Engineer: This site asks a binder to satisfy mixed chemistry: a helix with greasy, small polar and acidic side chains runs into a loop bearing histidine and lysine. The target is a ubiquitin-like domain-containing protein from unclassified Candidatus Micrarchaeota, and the binder is an antibody Fv.

The target sequence is: MSEFNIKVTQTTSGKEIILAVEGDYSVSSVLEVLAENLHLKDRFVLATKENKILNPDMTLEEAEIKENQELLLIPDPTGG

The starting design is: VH: EVQLQQSGAELVKPGASVKLSCTASGFPLNKAFIHWVKQRPEQGLEWIGRILKSFGDAKYDPKFQGKATITADTSSNAAYLQLSSLTSEDTAVYFCARLYPSDVYWGQGTLVTVSS VL: DIVLTQSPASLAVSLGQRATISCRASESLYDDDDDYLHWYQQKPGQPPKLLIYRASNLQSGIPTRFSGSGSRTDFTLTINPVEADDVATYYCQQSYDSAYAFGGGTKLEIK

Backbone model:
């Protein structure tokens, strides 16, 4: 797996981050890195621009995430 | 129940290496950062570094670069801390932990004693 | 590198009185209306225990006599009233930067 970039937009703030990843990274591990980088206080999910929520147990490759893909970081709709 | 269970105490000679283990139960290791923290006798806490196995290499405090190596194994659900070229300054309790923003859980600590 | 300086290094307080512990950061820990500074209690032979997260939020199961305040670079842990069970060492810790850091600790004793 080669390294590639994705762009993540936090919908609540408009903050954007470009993150270097590999296809075998899990969605959940990407969420943990984002929580640290963006100082997230609540639970969030990753979604496509079409608002399809990514399964945290999948790898990025399994979720068909590709180079320069834009993802949304949105509050977990189940609340908590 | 979430737990971090650490390996037993070590008595080692200067110049040797030691590898400590931290086994997670109640959660998959690859879904949270695992941090390692040093505490010398009657001293404060020092952050060594952390790993998130599914995301890449460990990150370290510069003070521990070359001294500490943090790894993880998802098949055993365990993280490891290897300390090399041991000196008396490495005598300490070593904790593994999940820390904020994750839910906070600490292992019980492993005493390493470096003695000639 | 973010340095956390705690004061005092040790503190003796009478039962029922107020204890105040300070933590000063070398850089602001503020982002998005919160400060990424946390407080831990550690008793001998035990791992640290989280008391306060993000400067002022009380961790579940911690008595309300513990409170945190401050922002940016100056933070305070307050214990009021002090009870015998509070004899411990207290640490501040920052998660603002991905290279975490702990303060030097403050040992609380009953006089």
């Amino acid at each position: 797996m080669s390294e590639f970039n994705i762009k993540v937009t936090q919908t609540t703030s408009g903050k954007e981050i470009i993150l270097a990843v590999e296809g075998d990274y899990s969605v959940s591990s990407v969420l943990e890195v984002l929580a640290e980088n963006l100082h997230l206080k609540d639970r969030f999910v990753l979604a496509t621009k079409e608002n399809k929520i990514l399964n945290p147990d999948m790898t990025l490759e399994e979720a068909e995430i590709k180079e320069n893909q834009e993802l949304l970081l949105i509050p977990d709709p189940t609340g908590g | 129940e979430v737990q971090l269970q650490q390996s037993g105490a070590e008595l080692v000679k200067p110049g040797a290496s030691v590898k400590l283990s931290c086994t997670a139960s109640g959660f998959p290791l690859n879904k949270a950062f695992i941090h390692w923290v040093k505490q010398r006798p009657e001293q404060g806490l020092e952050w060594i570094g952390r790993i998130l196995k599914s995301f890449g290499d460990a990150k370290y405090d510069p003070k521990f670069q070359g001294k500490a190596t943090i790894t993880a194994d998802t098949s055993s659900n365990a993280a490891y801390l290897q300390l090399s070229s041991l000196t008396s300054e490495d005598t300490a309790v070593y904790f593994c932990a999940r820390l904020y923003p994750s839910d906070v859980y600490w292992g019980q600590g492993t005493l390493v004693t470096v003695s000639s | 590198d973010i340095v956390l300086t705690q004061s005092p290094a040790s503190l003796a307080v009478s039962l029922g009185q107020r204890a105040t512990i300070s933590c000063r950061a070398s850089e602001s820990l503020y982002d998005d209306d919160d400060d990424y500074l946390h407080w831990y209690q550690q008793k001998p032979g035990q791992p640290p225990k989280l008391l306060i997260y993000r400067a002022s939020n009380l961790q579940s199961g911690i008595p309300t006599r513990f409170s945190g305040s401050g922002s940016r670079t100056d933070f305070t842990l307050t214990i009021n009233p002090v009870e015998a069970d509070d004899v411990a060492t207290y640490y501040c810790q920052q998660s603002y930067d991905s290279a975490y850091a702990f303060g030097g600790g403050t040992k609380l004793e009953i006089k």

Analyst: All structures and outcomes here are model predictions, so experiments might show something different. H: and L: mark the heavy and light chains, each numbered sequentially, and unprefixed residues belong to the target. Each variant is compared with the working design, the best so far. That is initially the starting design, which has no reliable pose.

Engineer: What do F to M at position H:55 and Y to T at L:36 do to affinity?

Analyst: They lower it, in the prediction. CDR-H2 and CDR-L1 each lose an aromatic ring, but neither design docks reliably, so no particular contact can be blamed.

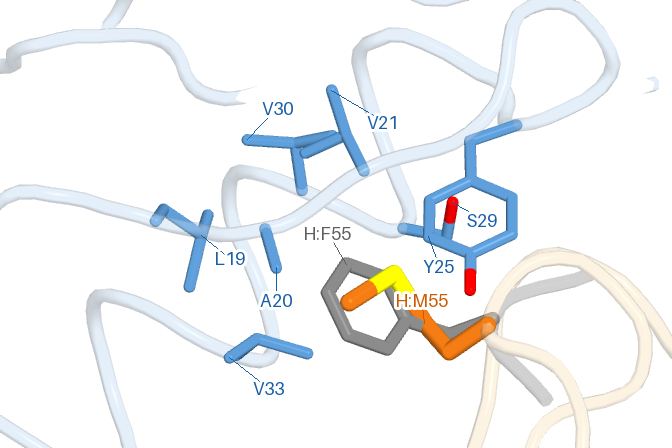
F to M at H:55 is shown with target Y25, V30 and V33, with the old side chain gray, the new one orange and target residues blue. Each close-up shows one of several predicted models, with close polar atoms joined by dashes; some don't hold up in repeat predictions, and the text doesn't count them.

Engineer: R to F at H:50 with Y to G at L:96: good idea or bad idea?

Analyst: Bad idea; predicted binding drops. CDR-H2 loses a charge and CDR-L3 a whole side chain, and the pose stays uncertain.

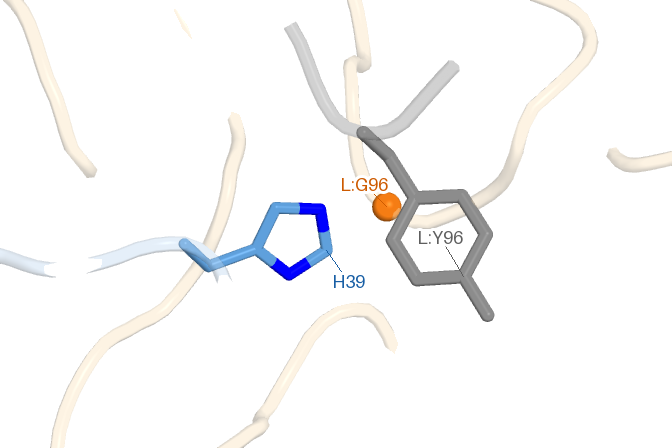
Y to G at L:96 is shown with target H39.

Engineer: If we introduce S to L at H:54 and D to N at L:31, should we expect improvement?

Analyst: No, expect a decline. CDR-H2 becomes greasier and CDR-L1 less acidic, with no trustworthy contacts to explain the result.

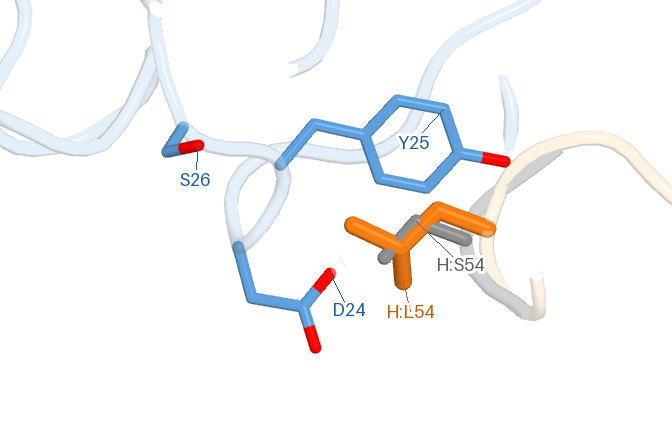
S to L at H:54 is shown with target D24, Y25 and S26, the old binder overlaid on the new pose.

Engineer: What happens with L to T at H:52 and F to M at H:55?

Analyst: Predicted affinity falls. Both swaps trim hydrophobic surface from CDR-H2, which might matter, but the placement remains unresolved.

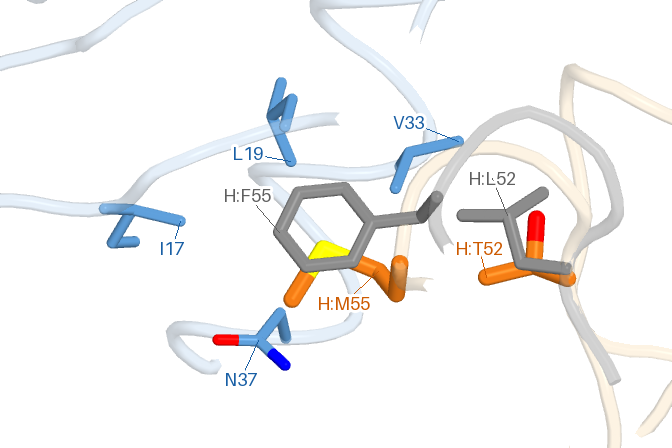
L to T at H:52 and F to M at H:55 are shown with target I17, L19 and V33, the old binder overlaid on the new pose.

Engineer: Are D to P at L:32 and Y to L at L:36 a good idea?

Analyst: No, modelled binding drops. Proline constrains the CDR-L1 backbone, and neither new side chain can hydrogen-bond, though without a dependable pose the cause is open.

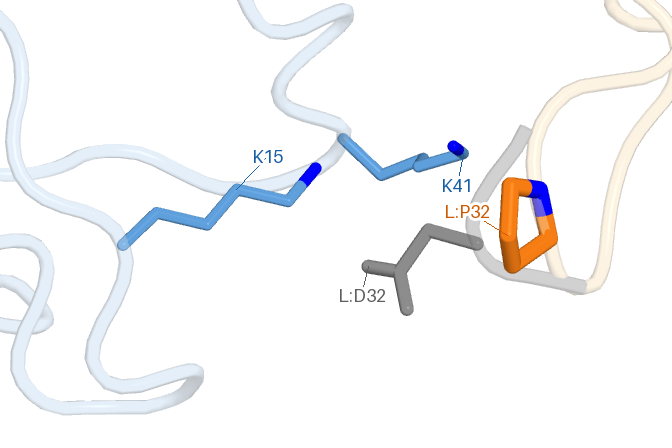
D to P at L:32 is shown with target K15 and K41.

Engineer: Should we expect a gain from D to E at L:31 and S to L at L:98?

Analyst: No, expect weaker binding. A longer acid in CDR-L1 and a greasier CDR-L3 still yield no settled complex, so the starting design stays.

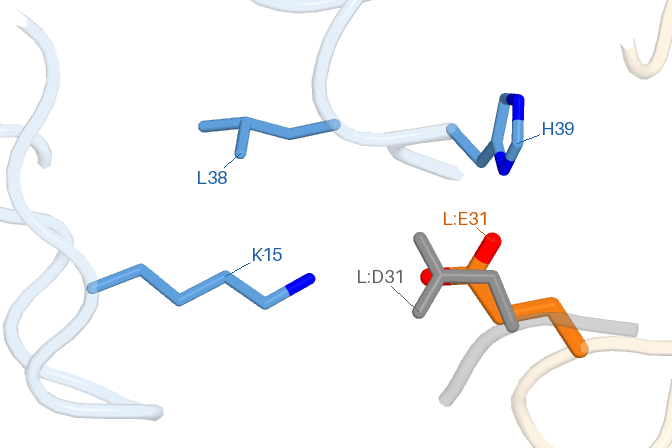
D to E at L:31 is shown with target K15, L38 and H39.

Engineer: What do P to N at H:101 and D to N at L:32 do?

Analyst: They raise predicted affinity, and a credible pose appears. L:N32 hydrogen-bonds to K15 and the backbone of L38 and H39, while its own backbone bonds to K41. H:N101, in CDR-H3, only grazes L40 and K41. Unlike aspartate, asparagine can donate hydrogen bonds, which plausibly suits this loop's backbone, though removing the proline may also help. This becomes the working design.

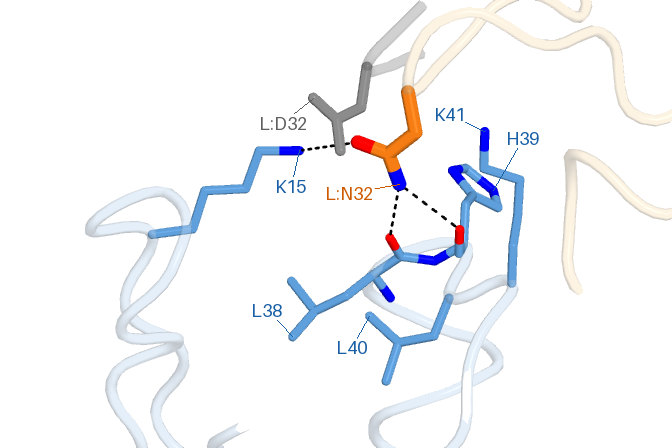
D to N at L:32 is shown with target K15, L38, H39 and K41.

Engineer: F to K at H:33 with S to I at H:54: good or bad for binding?

Analyst: Bad; predicted binding drops sharply, and the pose becomes unreliable. In the working design, H:F33 of CDR-H1 lies against helix residues E32, V33 and E36, and the H:S54 backbone bonds to S29. Lysine might seem to suit those acids, but it probably cannot replace the ring's broad surface. The bulkier isoleucine could also be responsible.

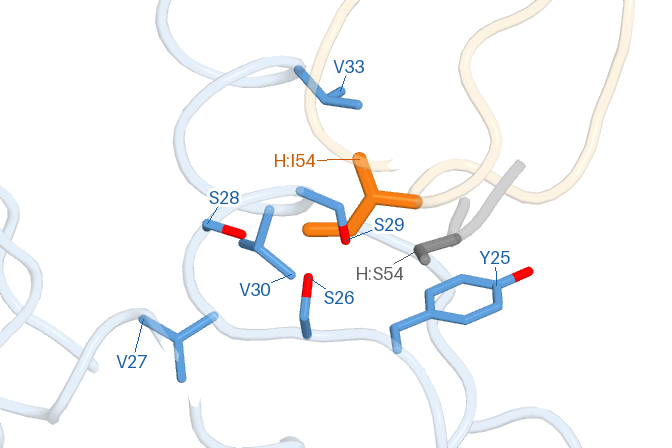
S to I at H:54 is shown with target Y25, S26 and S29, the variant overlaid on the earlier pose.

Engineer: With L to V at H:52 and Y to R at L:36, should the binder improve?

Analyst: No, expect a large decline, with no dependable pose. H:L52 normally rests on S29 and E32, while L:Y36 lies against H39 and bonds to its backbone. Valine may fall short of the helix, and arginine may sit poorly beside the histidine.

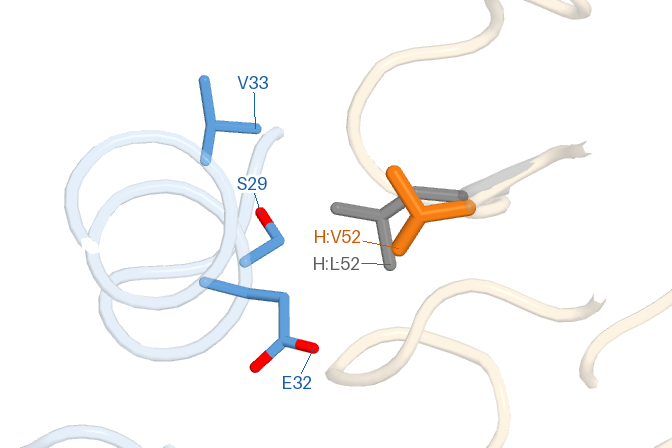
L to V at H:52 is shown with target S29, E32 and V33, the variant overlaid on the earlier pose.

Engineer: How do K to E at H:31 and A to K at H:32 affect affinity?

Analyst: They raise it, by the prediction. H:E31 keeps the contact with S28 and adds a hydrogen bond to it, but trades a salt bridge with D57 for a nearby like charge. H:K32 only brushes E32, as alanine does, and the H:F33 backbone gains a bond to E32. The added bonds may outweigh the repulsion. Both swaps join the working design.

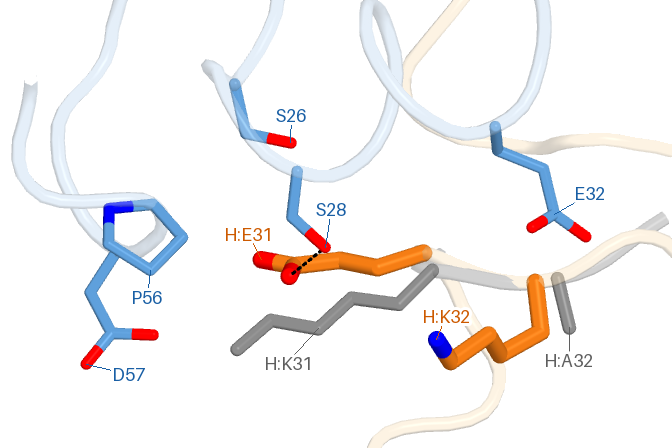
K to E at H:31 and A to K at H:32 are shown with target S28, E32 and D57.

Engineer: Is K to Y at H:32 with L to R at H:52 a good idea?

Analyst: No, computed binding drops steeply, and the docking becomes uncertain. H:K32 has little contact to lose, whereas H:L52 sits against S29 and E32. A long, charged arginine may not fit there despite the nearby acid, although tyrosine could also crowd the helix.

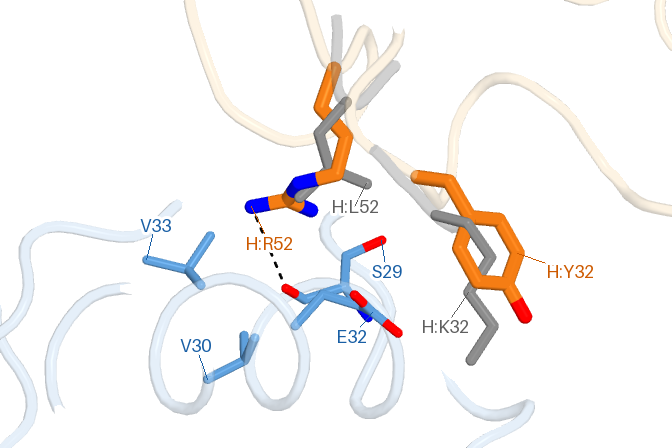
K to Y at H:32 and L to R at H:52 are shown with target S29, E32 and V33.

Engineer: If we introduce D to S at L:31 and R to W at L:54, should we expect better binding?

Analyst: No, expect a large decline. L:S31 preserves the packing and hydrogen bond with H39 but loses aspartate's salt bridge to K15. In CDR-L2, tryptophan touches K41 just as arginine does. H:N101 also loses a bond it has by now formed with the L40 backbone. Those polar losses plausibly contribute.

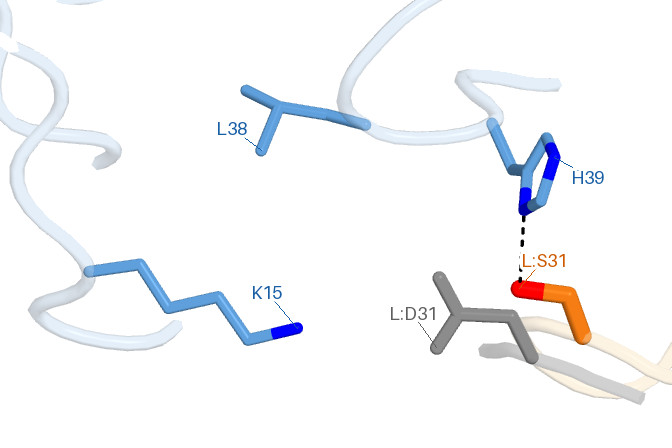
D to S at L:31 is shown with target K15, L38 and H39.

Engineer: What do S to W at H:54 and Y to S at H:100 do to affinity?

Analyst: They lower it greatly in the model. H:W54 meets S26 and bonds through its backbone to S29, where serine only skims the surface. But H:Y100 of CDR-H3 rests on A35 and bonds to the L40 backbone, and H:S100 holds no lasting contact. The pose shifts, costing the H:F55 backbone bond to Y25, the H:R98 salt bridge to E32 and the L:S98 contact with E36. Serine is probably too short to replace that tyrosine.

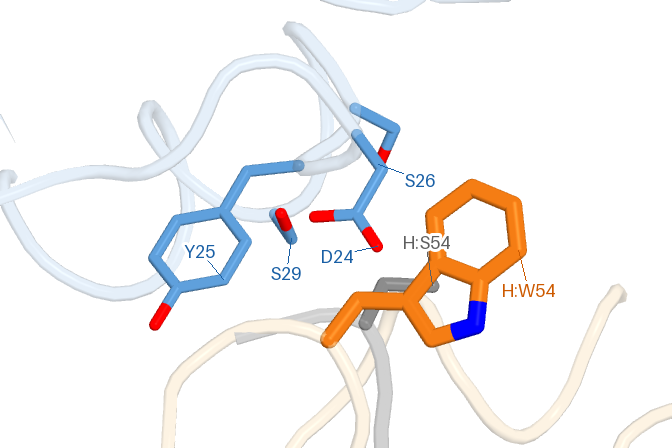
S to W at H:54 is shown with target Y25, S26 and S29.

Engineer: S to A at H:54 with Y to R at L:36: good idea or bad?

Analyst: Bad idea; predicted binding falls a long way. The binder docks differently, with H:A54 against V33 and L:R36 in a salt bridge to E67, replacing tyrosine's hold on H39. A new salt bridge is no assurance of improvement when the original arrangement is lost.

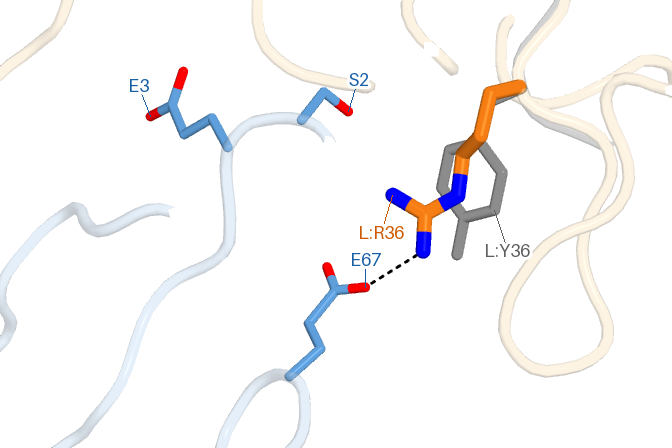
Y to R at L:36 is shown with target S2, E3 and E67, the old binder overlaid on the new pose.

Engineer: Should Y to D at H:100 and Y to S at L:36 improve things?

Analyst: No, expect a severe decline, and no reliable pose. The swaps remove the rings lying on A35 and H39. Both replacements can hydrogen-bond, but they probably lack the reach to meet the target's backbone as the tyrosines do.

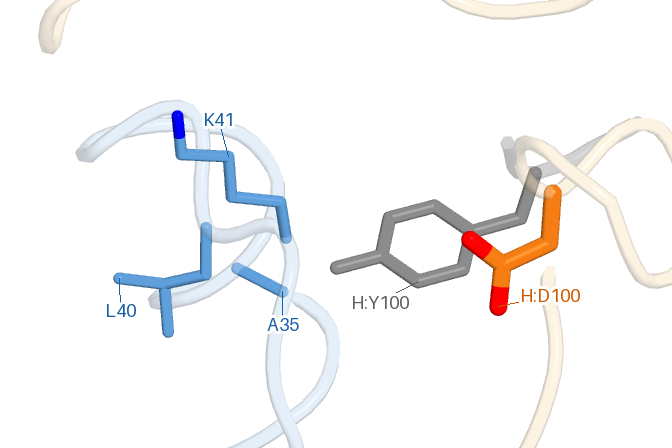
Y to D at H:100 is shown with target A35, L40 and K41, the variant overlaid on the earlier pose.

Engineer: What do A to I at H:58 and Y to L at L:96 do?

Analyst: They raise predicted affinity greatly. H:58, in CDR-H2, makes no lasting target contact either way, and L:L96 keeps tyrosine's packing and backbone bond with H39. Elsewhere, H:E31 bonds to S26, H:K32 settles against E32 and L:Y100 bonds to E36. Meanwhile H:R50 loses its salt bridge to E36, and L:N32 its bonds to K15 and the L38 backbone. The loops may be seating better, but the contacts do not explain so large a gain. This becomes the working design.

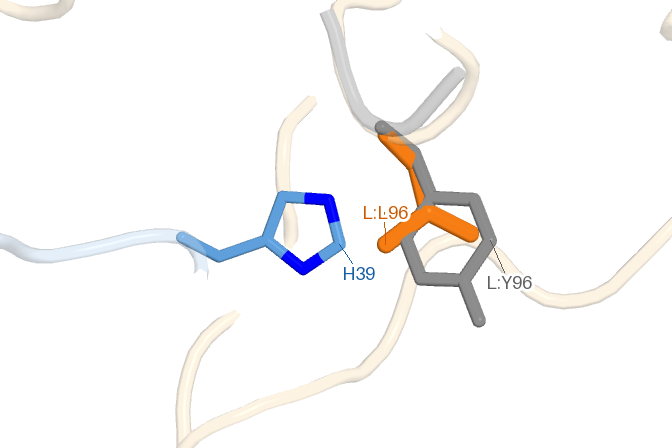
Y to L at L:96 is shown with target H39.

Engineer: K to F at H:32 with Y to N at H:100: good or bad?

Analyst: Bad; modelled binding drops heavily. H:F32 loosens the contact with E32. H:N100 only brushes E32, giving up tyrosine's packing on A35 and its bonds to the A35 and L40 backbone. The H:R98 salt bridge and the L:Y100 bond to E36 also go. New contacts from H:E31 to S28, H:R50 to E36 and H:F55 to L19 apparently cannot compensate.

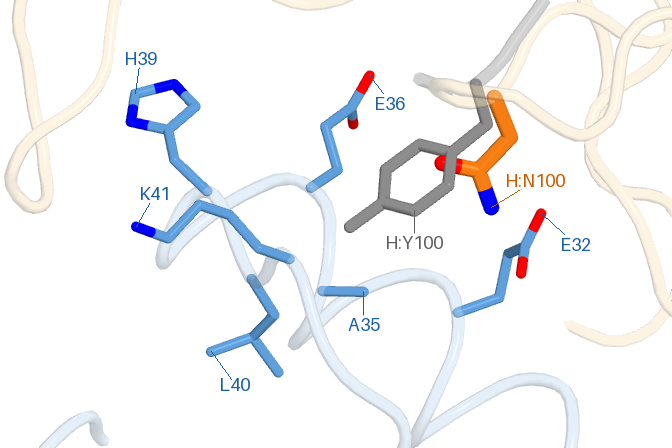
Y to N at H:100 is shown with target E32, A35 and L40.

Engineer: Which design comes out best overall?

Analyst: The one carrying H:E31, H:K32, H:I58, H:N101, L:N32 and L:L96. It has a well-defined modelled interface and is predicted to bind far better than the start.

Its sequence is: VH: EVQLQQSGAELVKPGASVKLSCTASGFPLNEKFIHWVKQRPEQGLEWIGRILKSFGDIKYDPKFQGKATITADTSSNAAYLQLSSLTSEDTAVYFCARLYNSDVYWGQGTLVTVSS VL: DIVLTQSPASLAVSLGQRATISCRASESLYDNDDDYLHWYQQKPGQPPKLLIYRASNLQSGIPTRFSGSGSRTDFTLTINPVEADDVATYYCQQSLDSAYAFGGGTKLEIK

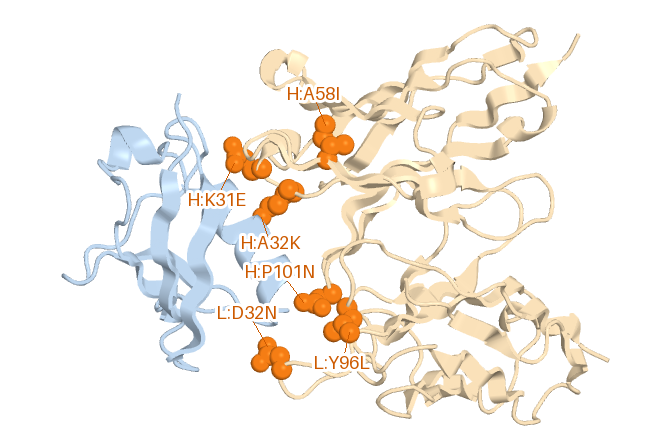
The final complex is shown with the target pale blue, the binder pale orange and side chains that differ from the start as orange spheres.

Engineer: So what does this target want from a binder?

Analyst: Along the helix, the predictions favor hydrophobic cover: an aromatic H:F33 over E32, V33 and E36, an aliphatic H:L52 against S29 and E32, and H:F55 across V21, Y25, S29, V30 and V33. Polar partners surround that cover, with H:E31 bonding to S26, a small H:S54 bonding through its backbone to S29, H:R98 pairing with E32 beside H:K32, and L:Y100 bonding to E36.

At the helix end and the following loop, they favor side chains that bond to backbone: H:Y100 to A35 and L40, H:N101 to L40, and L:N32 and L:Y36 to H39. L:D31 and L:L96 also enclose H39, while K41 meets an acidic L:D34 and lies against L:R54.

The swaps all come in pairs, so individual effects remain inferences. Still, the predictions argue against replacing the tyrosines at H:100 and L:36, shrinking H:L52, or trading the packing at H:33, H:52 or L:36 for a positive charge just because the target offers acids.